The starting design is a 67-residue helical minibinder that rests its first and fourth helices against a largely helical surface of its target, a transketolase N-terminal domain-containing protein from the Terrabacteria group. All structures and binding effects here are inferred by computation rather than observed.

Target: MADKQEVQRLTDLAYEMRKKLINLCGVYEGSVHIGGDLSMTDLLIGLFHHGMNVDPNNIANPKRDRFILSKGHGAVCMYIAMAMRGFFDYDEIVRTYGKLDSAYGMHPCKVQLPGVECSSGSLGQGLAMAVGMAISAKVHKESHRVFCMLGDGETCEGSVWEAAMSASSYKLGNLVAVIDRNKQMMCSYTEELMNMEPYADKWKAFGWNVVEIDGHDMNAIVDVLDNLPPTSSMRPTAIVAHTTKGKGVDFMEKVIGWHAGSLNQEDFQQALKDLAKNYGKEA

Starting design: MERELKALDEFFPDASPEKKEALIKYAERYENASLEEKEEVLQAAREDAGMNAAELGFMQGVKEEAQ

Co-folded model of the target and the binder:
């Protein structure tokens, strides 16, 4: 049972995080994949502010849960979620994101950003790395979890399924894949359009414990995270979270293929109004 | 290295010494390769040792857990 006060706390944080995303998109002169960032916002808030054992004041804690972003274009969303948790300075992210010599690049870099568990740049490699981290924990009898956030588009890559098969074969009950299932493919990131249904059944066929949730229902997010099987269990868990690109901003939610870009002033103001309305807040 | 070898033995308990050596060799080459060389290392790993990208990812993940 999800605690109502905790769910409300996380919902308020998700609203704040979406505002921070919109603000960054409104001032950043380059491209931000705002639609995909908005689709996974509730999941990242749930993970960093509720489900994961992480400590921004002790980033080397051996008992910490590990988080790997495998999506190729969600870096700014991860930076903001981590900043809200206390790992980074949000104002520094806004000032420097994407600029030459900035630590806050379009792809996370472990060397430049303490608290990031691995550098990710290629679709599909994040899950394989998560498998390796989960195996190490099992071999050394460590009880932490490894969480890997994936986009559904990257599961067109064969290496994701190789890693999924291996995780099940090695009985990695400490591994959790969180799939941002927004059902829209961008031509620009895979160069391939694929029908992926029946999506959850594919993970089941690979031997995973599959839980499907509404990825914008914070009560469902908290409930699944609070009821994960013990790390000693014999099956990795795949949380298939059904999400909407552009969630929280009305004009973005209805547009197939909404992509990266900057917001002009009119769209920026409208996005803030839509968001406030949808959360019952004052803009 | 000791954590890597222990994990490798658990992963591939029946693997030949040659397969275990290849996993270590190509994981090190991949990590040390320039961006332009990485695809060549992946191709060599596939051709010489039957390794796939996930196996290279495994070794990277194991190394990230080193204290």
């Amino acid at each position: 049972m999800a605690d109502k006060q905790e769910v409300q706390r996380l919902t308020d944080l998700a609203y704040e995080m979406r505002k921070k995303l919109i603000n960054l998109c409104g001032v950043y002169e380059g491209s931000v994949h705002i639609g995909g960032d908005l689709s996974m916002t509730d999941l990242l808030i749930g993970l960093f502010h509720h489900g994961m054992n992480v400590d921004p004041n002790n980033i080397a804690n051996p008992k910490r849960d590990r988080f790997i972003l495998s999506k190729g274009h969600g870096a700014v969303c991860m930076y903001i979620a981590m900043a809200m948790r206390g790992f980074f300075d949000y104002d520094e992210i806004v000032r420097t994101y994407g600029k030459l010599d900035s630590a806050y690049g379009m792809h996370p870099c472990k060397v430049q950003l303490p608290g990031v568990e691995c550098s990710s740049g290629s679709l599909g490699q994040g899950l394989a790395m998560a498998v390796g981290m989960a195996i190490s924990a099992k071999v050394h009898k460590e009880s932490h979890r490894v969480f890997c956030m994936l986009g559904d588009g990257e599961t067109c890559e064969g290496s994701v399924w190789e890693a999924a098969m291996s995780a099940s074969s090695y009985k990695l009950g400490n591994l959790v894949a969180v799939i941002d299932r927004n059902k829209q493919m961008m031509c620009s990131y895979t160069e391939e359009l694929m029908n992926m249904e029946p999506y959850a059944d594919k993970w089941k066929a690979f031997g995973w414990n599959v839980v499907e949730i509404d990825g914008h229902d914070m009560n469902a997010i908290v409930d699944v995270l609070d009821n994960l099987p013990p790390t000693s269990s014999m099956r990795p868990t795949a949380i298939v979270a059904h999400t909407t690109k552009g969630k929280g901003v009305d004009f973005m939610e209805k547009v197939i293929g909404w992509h990266a870009g900057s917001l002009n002033q009119e769209d920026f103001q409208q996005a803030l109004k839509d968001l406030a309305k949808n959360y019952g807040k004052e803009a | 290295m000791e954590r890597e070898l222990k994990a490798l033995d658990e992963f591939f308990p029946d693997a030949s010494p040659e397969k275990k050596e290849a996993l270590i060799k190509y994981a090190e080459r991949y990590e040390n390769a320039s961006l332009e060389e990485k695809e060549e290392v992946l191709q060599a790993a596939r051709e010489d040792a039957g390794m796939n990208a996930a196996e290279l990812g495994f070794m990277q993940g194991v190394k990230e857990e080193a204290q």

On binder helix 1, Arg3 forms a salt bridge with target Glu142, and Phe11 lies against target Ile135 and Tyr170. On helix 4, Phe58 nestles among target Ala128, Val131 and Ser166, Val62 covers target Gly132, and Glu64 pairs with target Lys110. Every substitution below is in the binder, and each variant is built from and compared with the best design so far.

## Positions 52 and 65

Q: What does p.Asn52Arg + p.Glu65Asn do?

A: Predicted binding is essentially unchanged, so the starting design stays. In the loop before helix 4, Arg52 adds a salt bridge to target Glu162. Asn65 removes a negative charge near target Glu142, but trades a salt bridge with target Arg66 for hydrogen bonds to target Arg66, Ser136, Glu142 and His144. Gains and losses may cancel.

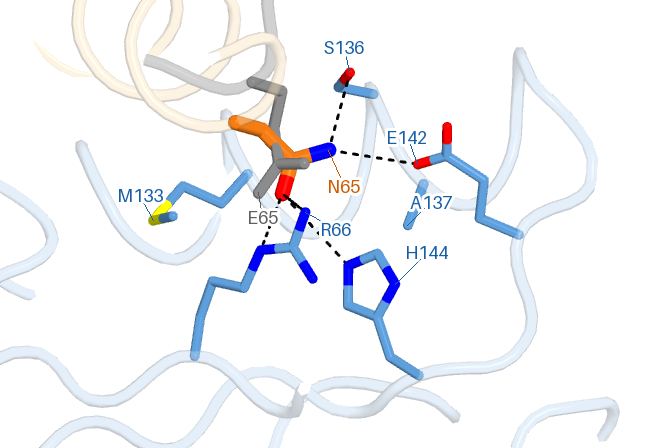
The p.Glu65Asn site, with the old side chain gray, the new one orange, and target residues including Arg66, Ser136 and Glu142 blue. Each close-up shows one of several predicted models, with close polar atoms joined by dashes; the text counts only contacts that most of the models share.

## Positions 53 and 60

Q: How does p.Ala53Pro + p.Gln60Ser fare?

A: It is predicted to impair binding and is dropped. Ala53 only brushes the target, while Gln60 leans on target Met129. The variant cannot be placed reliably, so its contacts are unknown. Serine may be too short to cover the methionine, or proline may constrain the start of helix 4.

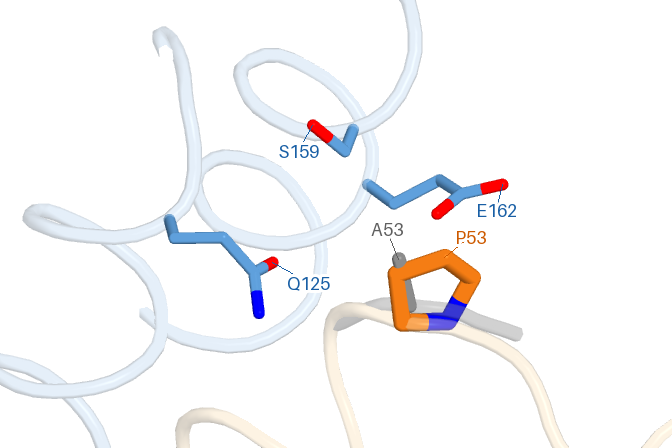
The p.Ala53Pro site near target Gln125, Ser159 and Glu162, with the variant overlaid on the earlier design's pose.

## Position 7

Q: What follows from p.Ala7Val?

A: This substitution is predicted to stabilize the complex and is carried forward. On helix 1, alanine scarcely reaches target Ile135 and Val139, whereas valine sits against target Ser136 and Val139. The added nonpolar bulk probably fills a gap, outweighing losses elsewhere that include the hydrogen bond from binder Arg3 to target Ser136.

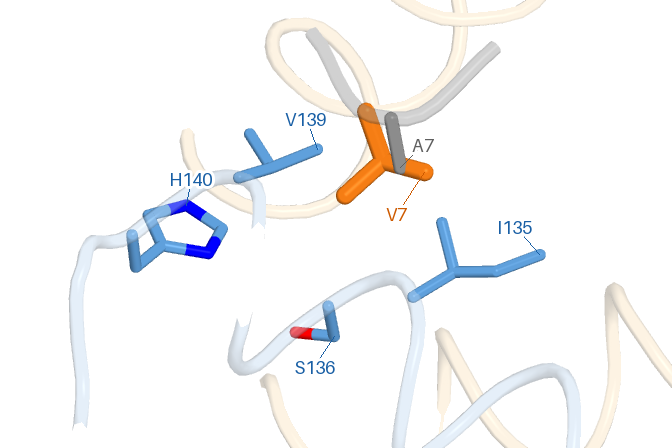
The p.Ala7Val site with target Ile135, Ser136, Val139 and His140.

## Position 62

Q: What happens with p.Val62Gln?

A: It is predicted to destabilize the complex greatly, so Val62 stays. Valine lies over target Gly132, where the absence of a side chain lets helices approach closely. A longer, polar glutamine plausibly fits poorly there, though no dependable model of its contacts emerges.

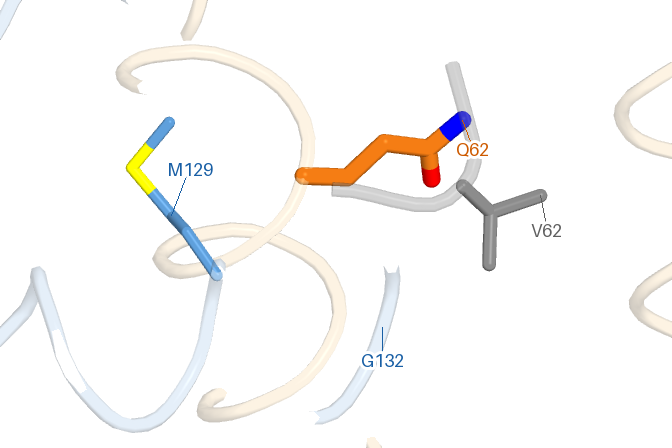
The p.Val62Gln variant superimposed on the earlier design's pose, near target Met129 and Gly132.

## Position 52

Q: How does p.Asn52Ser compare?

A: Serine is predicted to improve binding and is kept. In the best design so far, Asn52 only grazes target Glu162, whereas Ser52 donates a hydrogen bond to it. The short side chain seems to put its hydroxyl at a suitable distance from the carboxylate.

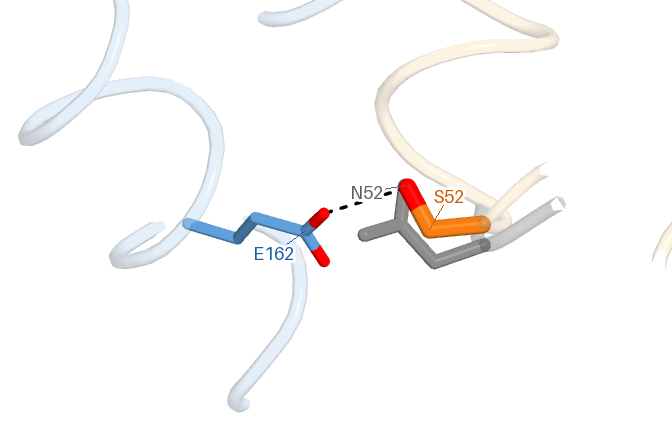
The p.Asn52Ser site beside target Glu162.

## Position 65

Q: What is the effect of p.Glu65Ala?

A: Predicted stability stays about level, and the variant is not adopted. Alanine still touches target Met133 but gives up the contact with target Ser136 and the salt bridge to target Arg66. Binder Ala53 also loses a backbone hydrogen bond to target Gln125. Relief of repulsion from target Glu142 may offset these losses.

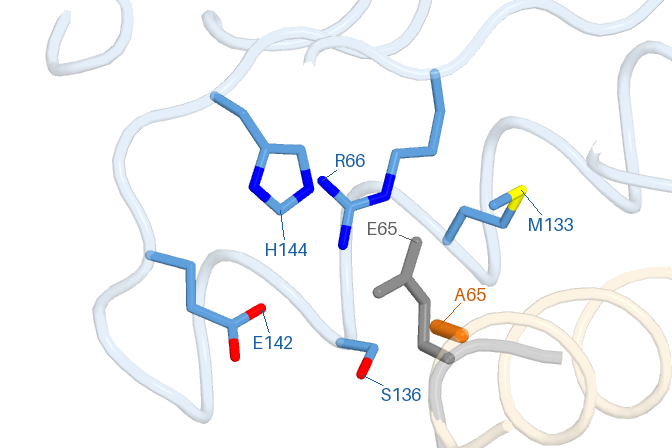
The p.Glu65Ala site among target Arg66, Met133, Ser136 and Glu142.

## Position 10

Q: What does p.Glu10Ser change?

A: It makes little difference to predicted binding, so Glu10 remains. Both side chains touch target Val139 from helix 1, suggesting that this contact needs neither glutamate's length nor its charge.

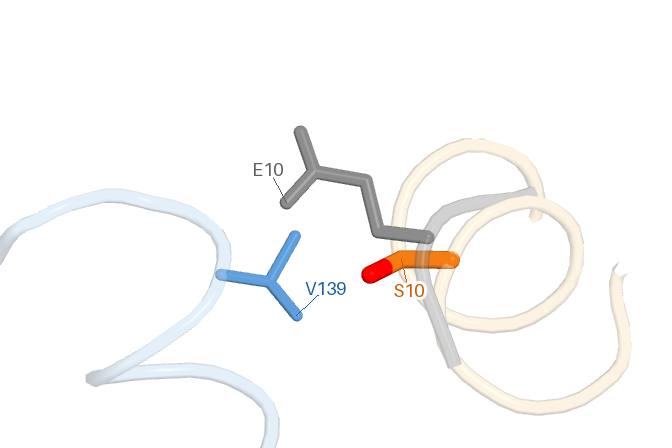
The p.Glu10Ser site next to target Val139.

## Positions 43 and 51

Q: How does p.Gln43Arg + p.Met51Ile turn out?

A: The pair is predicted to stabilize the complex, and both substitutions are carried forward. Neither position 43 in helix 3 nor position 51 in the following loop holds a consistent target contact, before or after. The contacts therefore do not explain the gain, and neither substitution can be credited alone.

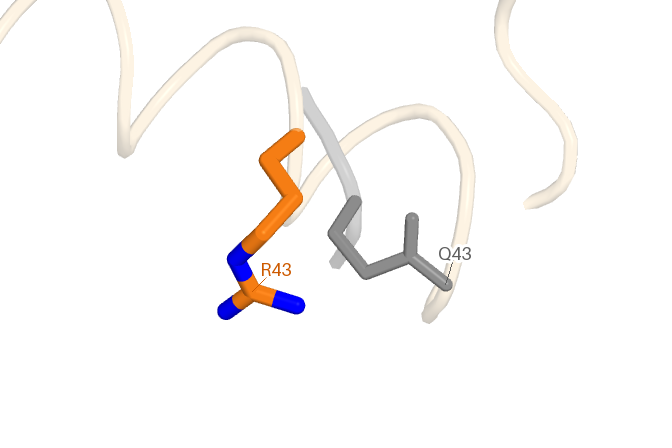
The p.Gln43Arg site, with no target residue near enough to draw.

## Positions 6 and 67

Q: What comes of p.Lys6Thr + p.Gln67Met?

A: Together they are predicted to impair binding and are set aside. Lys6 on helix 1 lies along target Val139, which the shorter threonine hardly reaches. The binder's terminal residue only skims target Lys110 in either form. Lost cover over target Val139 is a possible cause, but the pair does not isolate it.

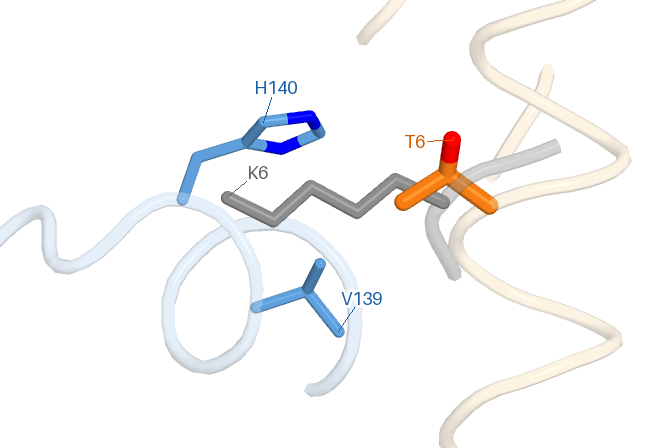
The p.Lys6Thr site with target Val139 and His140.

## Position 55

Q: How does the complex respond to p.Glu55Pro?

A: Proline is predicted to destabilize it, so Glu55 is retained. Both residues have only marginal contact with target Glu162, but the interface shifts elsewhere. Binder Phe12 and Phe58 reach target Tyr170, and the binder's Ala54 backbone bonds to target Glu162. Meanwhile binder Arg3 loses its salt bridge and Lys6 leaves target Val139. Proline's rigid ring may alter how helix 4 begins.

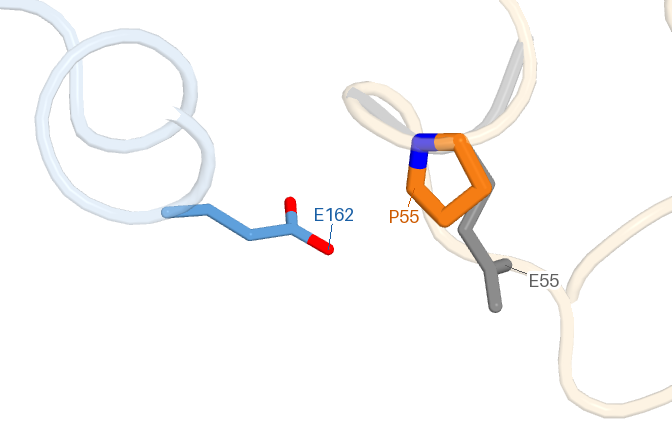
The p.Glu55Pro site near target Glu162.

## Positions 3 and 58

Q: Where does p.Arg3Thr + p.Phe58Leu lead?

A: This variant is predicted to impair binding severely and is discarded. Thr3 hydrogen-bonds to target His140 but loses arginine's salt bridge with target Glu142. Leu58 still meets target Val131, yet exchanges target Ala128, Ala163 and Ser166 for Gly132 and Ile135. Losing the charge pair, the broad aromatic ring, or both could be responsible.

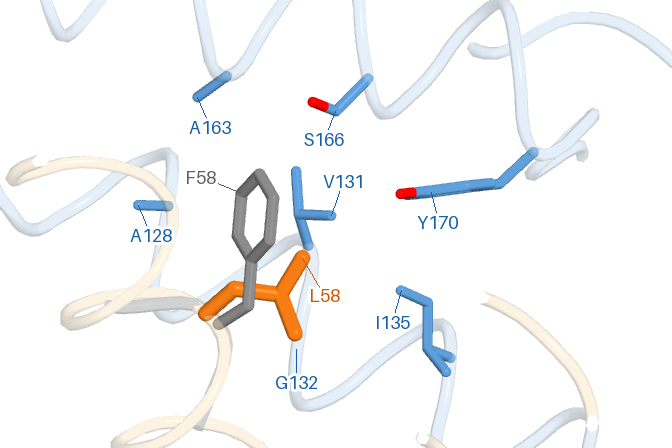
The p.Phe58Leu site amid target Ala128, Val131, Gly132, Ile135, Ala163 and Ser166.

## Positions 7 and 53

Q: What results from p.Val7Phe + p.Ala53Leu?

A: The combination is predicted to destabilize the complex sharply and is not kept. Phe7 contacts target Ile135 instead of Ser136 and Val139, so it may be too large for valine's niche. Leu53 preserves the backbone hydrogen bond to target Gln125 and presses against target Gln125 and Ser159, polar neighbours that may suit it poorly.

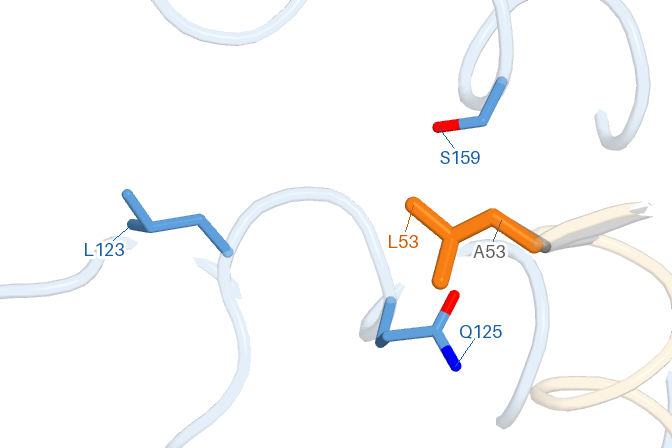
The p.Ala53Leu site with target Leu123, Gln125 and Ser159.

## Positions 60 and 65

Q: How does p.Gln60Ile + p.Glu65Ala perform?

A: It is predicted to improve binding and becomes the best design so far. Ile60 gives up a hydrogen bond to target Gln125 but offers target Met129 a fully nonpolar partner. Ala65 again keeps its contact with target Met133 while shedding both attraction and repulsion. Because p.Glu65Ala alone is about neutral, isoleucine is the likelier contributor, although that comparison uses an earlier background.

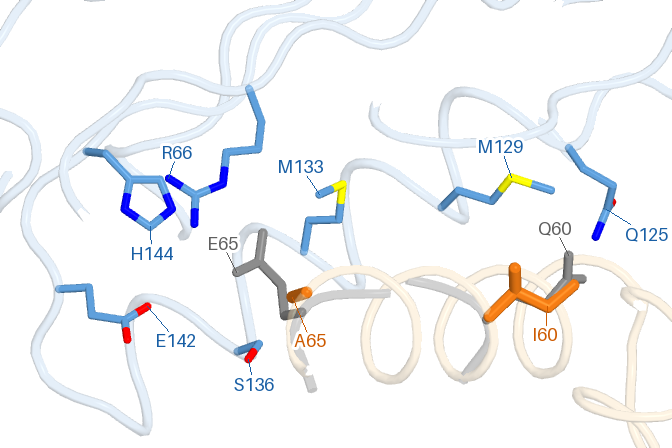
The p.Gln60Ile + p.Glu65Ala sites with target Arg66, Gln125, Met129, Met133 and Glu142.

## Positions 7 and 62

Q: What does p.Val7His + p.Val62Ser bring?

A: These substitutions are predicted to impair binding greatly, so both valines stay. His7 touches target Val139 and His140 but leaves Ser136, while Ser62 only faintly contacts target Gly132 and Met133. Despite new contacts elsewhere, binder Arg3 loses its salt bridge. Both sites may prefer compact nonpolar groups, though their effects cannot be separated here.

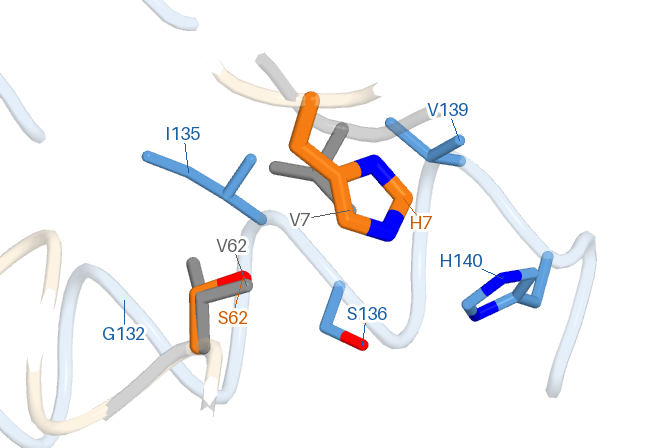
The p.Val7His + p.Val62Ser sites with target Gly132, Ser136, Val139 and His140.

## The resulting design

The best design overall carries p.Ala7Val + p.Gln43Arg + p.Met51Ile + p.Asn52Ser + p.Gln60Ile + p.Glu65Ala. Together these are predicted to improve binding greatly over the start, and the interface is modelled with confidence.

Final design: MERELKVLDEFFPDASPEKKEALIKYAERYENASLEEKEEVLRAAREDAGISAAELGFMIGVKEAAQ

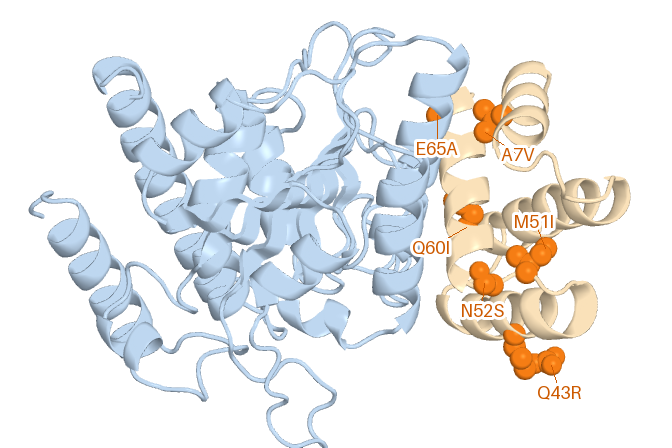
The whole final complex, with the target pale blue, the binder pale orange, and side chains that differ from the start as orange spheres.

Against this target, the predictions favor a closely fitted nonpolar face. On binder helix 4, that means aromatic Phe58, Ile60 against target Met129, and compact Val62 over target Gly132. On helix 1, it means Val7 beside target Val139 and Phe11 against target Ile135 and Tyr170, supported by the long side chain of binder Lys6.

Around that face, the favored design places Arg3 by target Glu142, Glu64 by target Lys110, and the Ser52 hydroxyl by target Glu162. Binder positions 10 and 65 appear tolerant, while Arg43 and Ile51 help as a pair for reasons the contacts leave open.

The predictions argue against polar replacements for binder Val62 and proline early in helix 4. On the less certain evidence of paired substitutions, they also discourage rings at position 7, extra bulk at 53, shorter side chains at 3 and 6, and removing the ring at 58.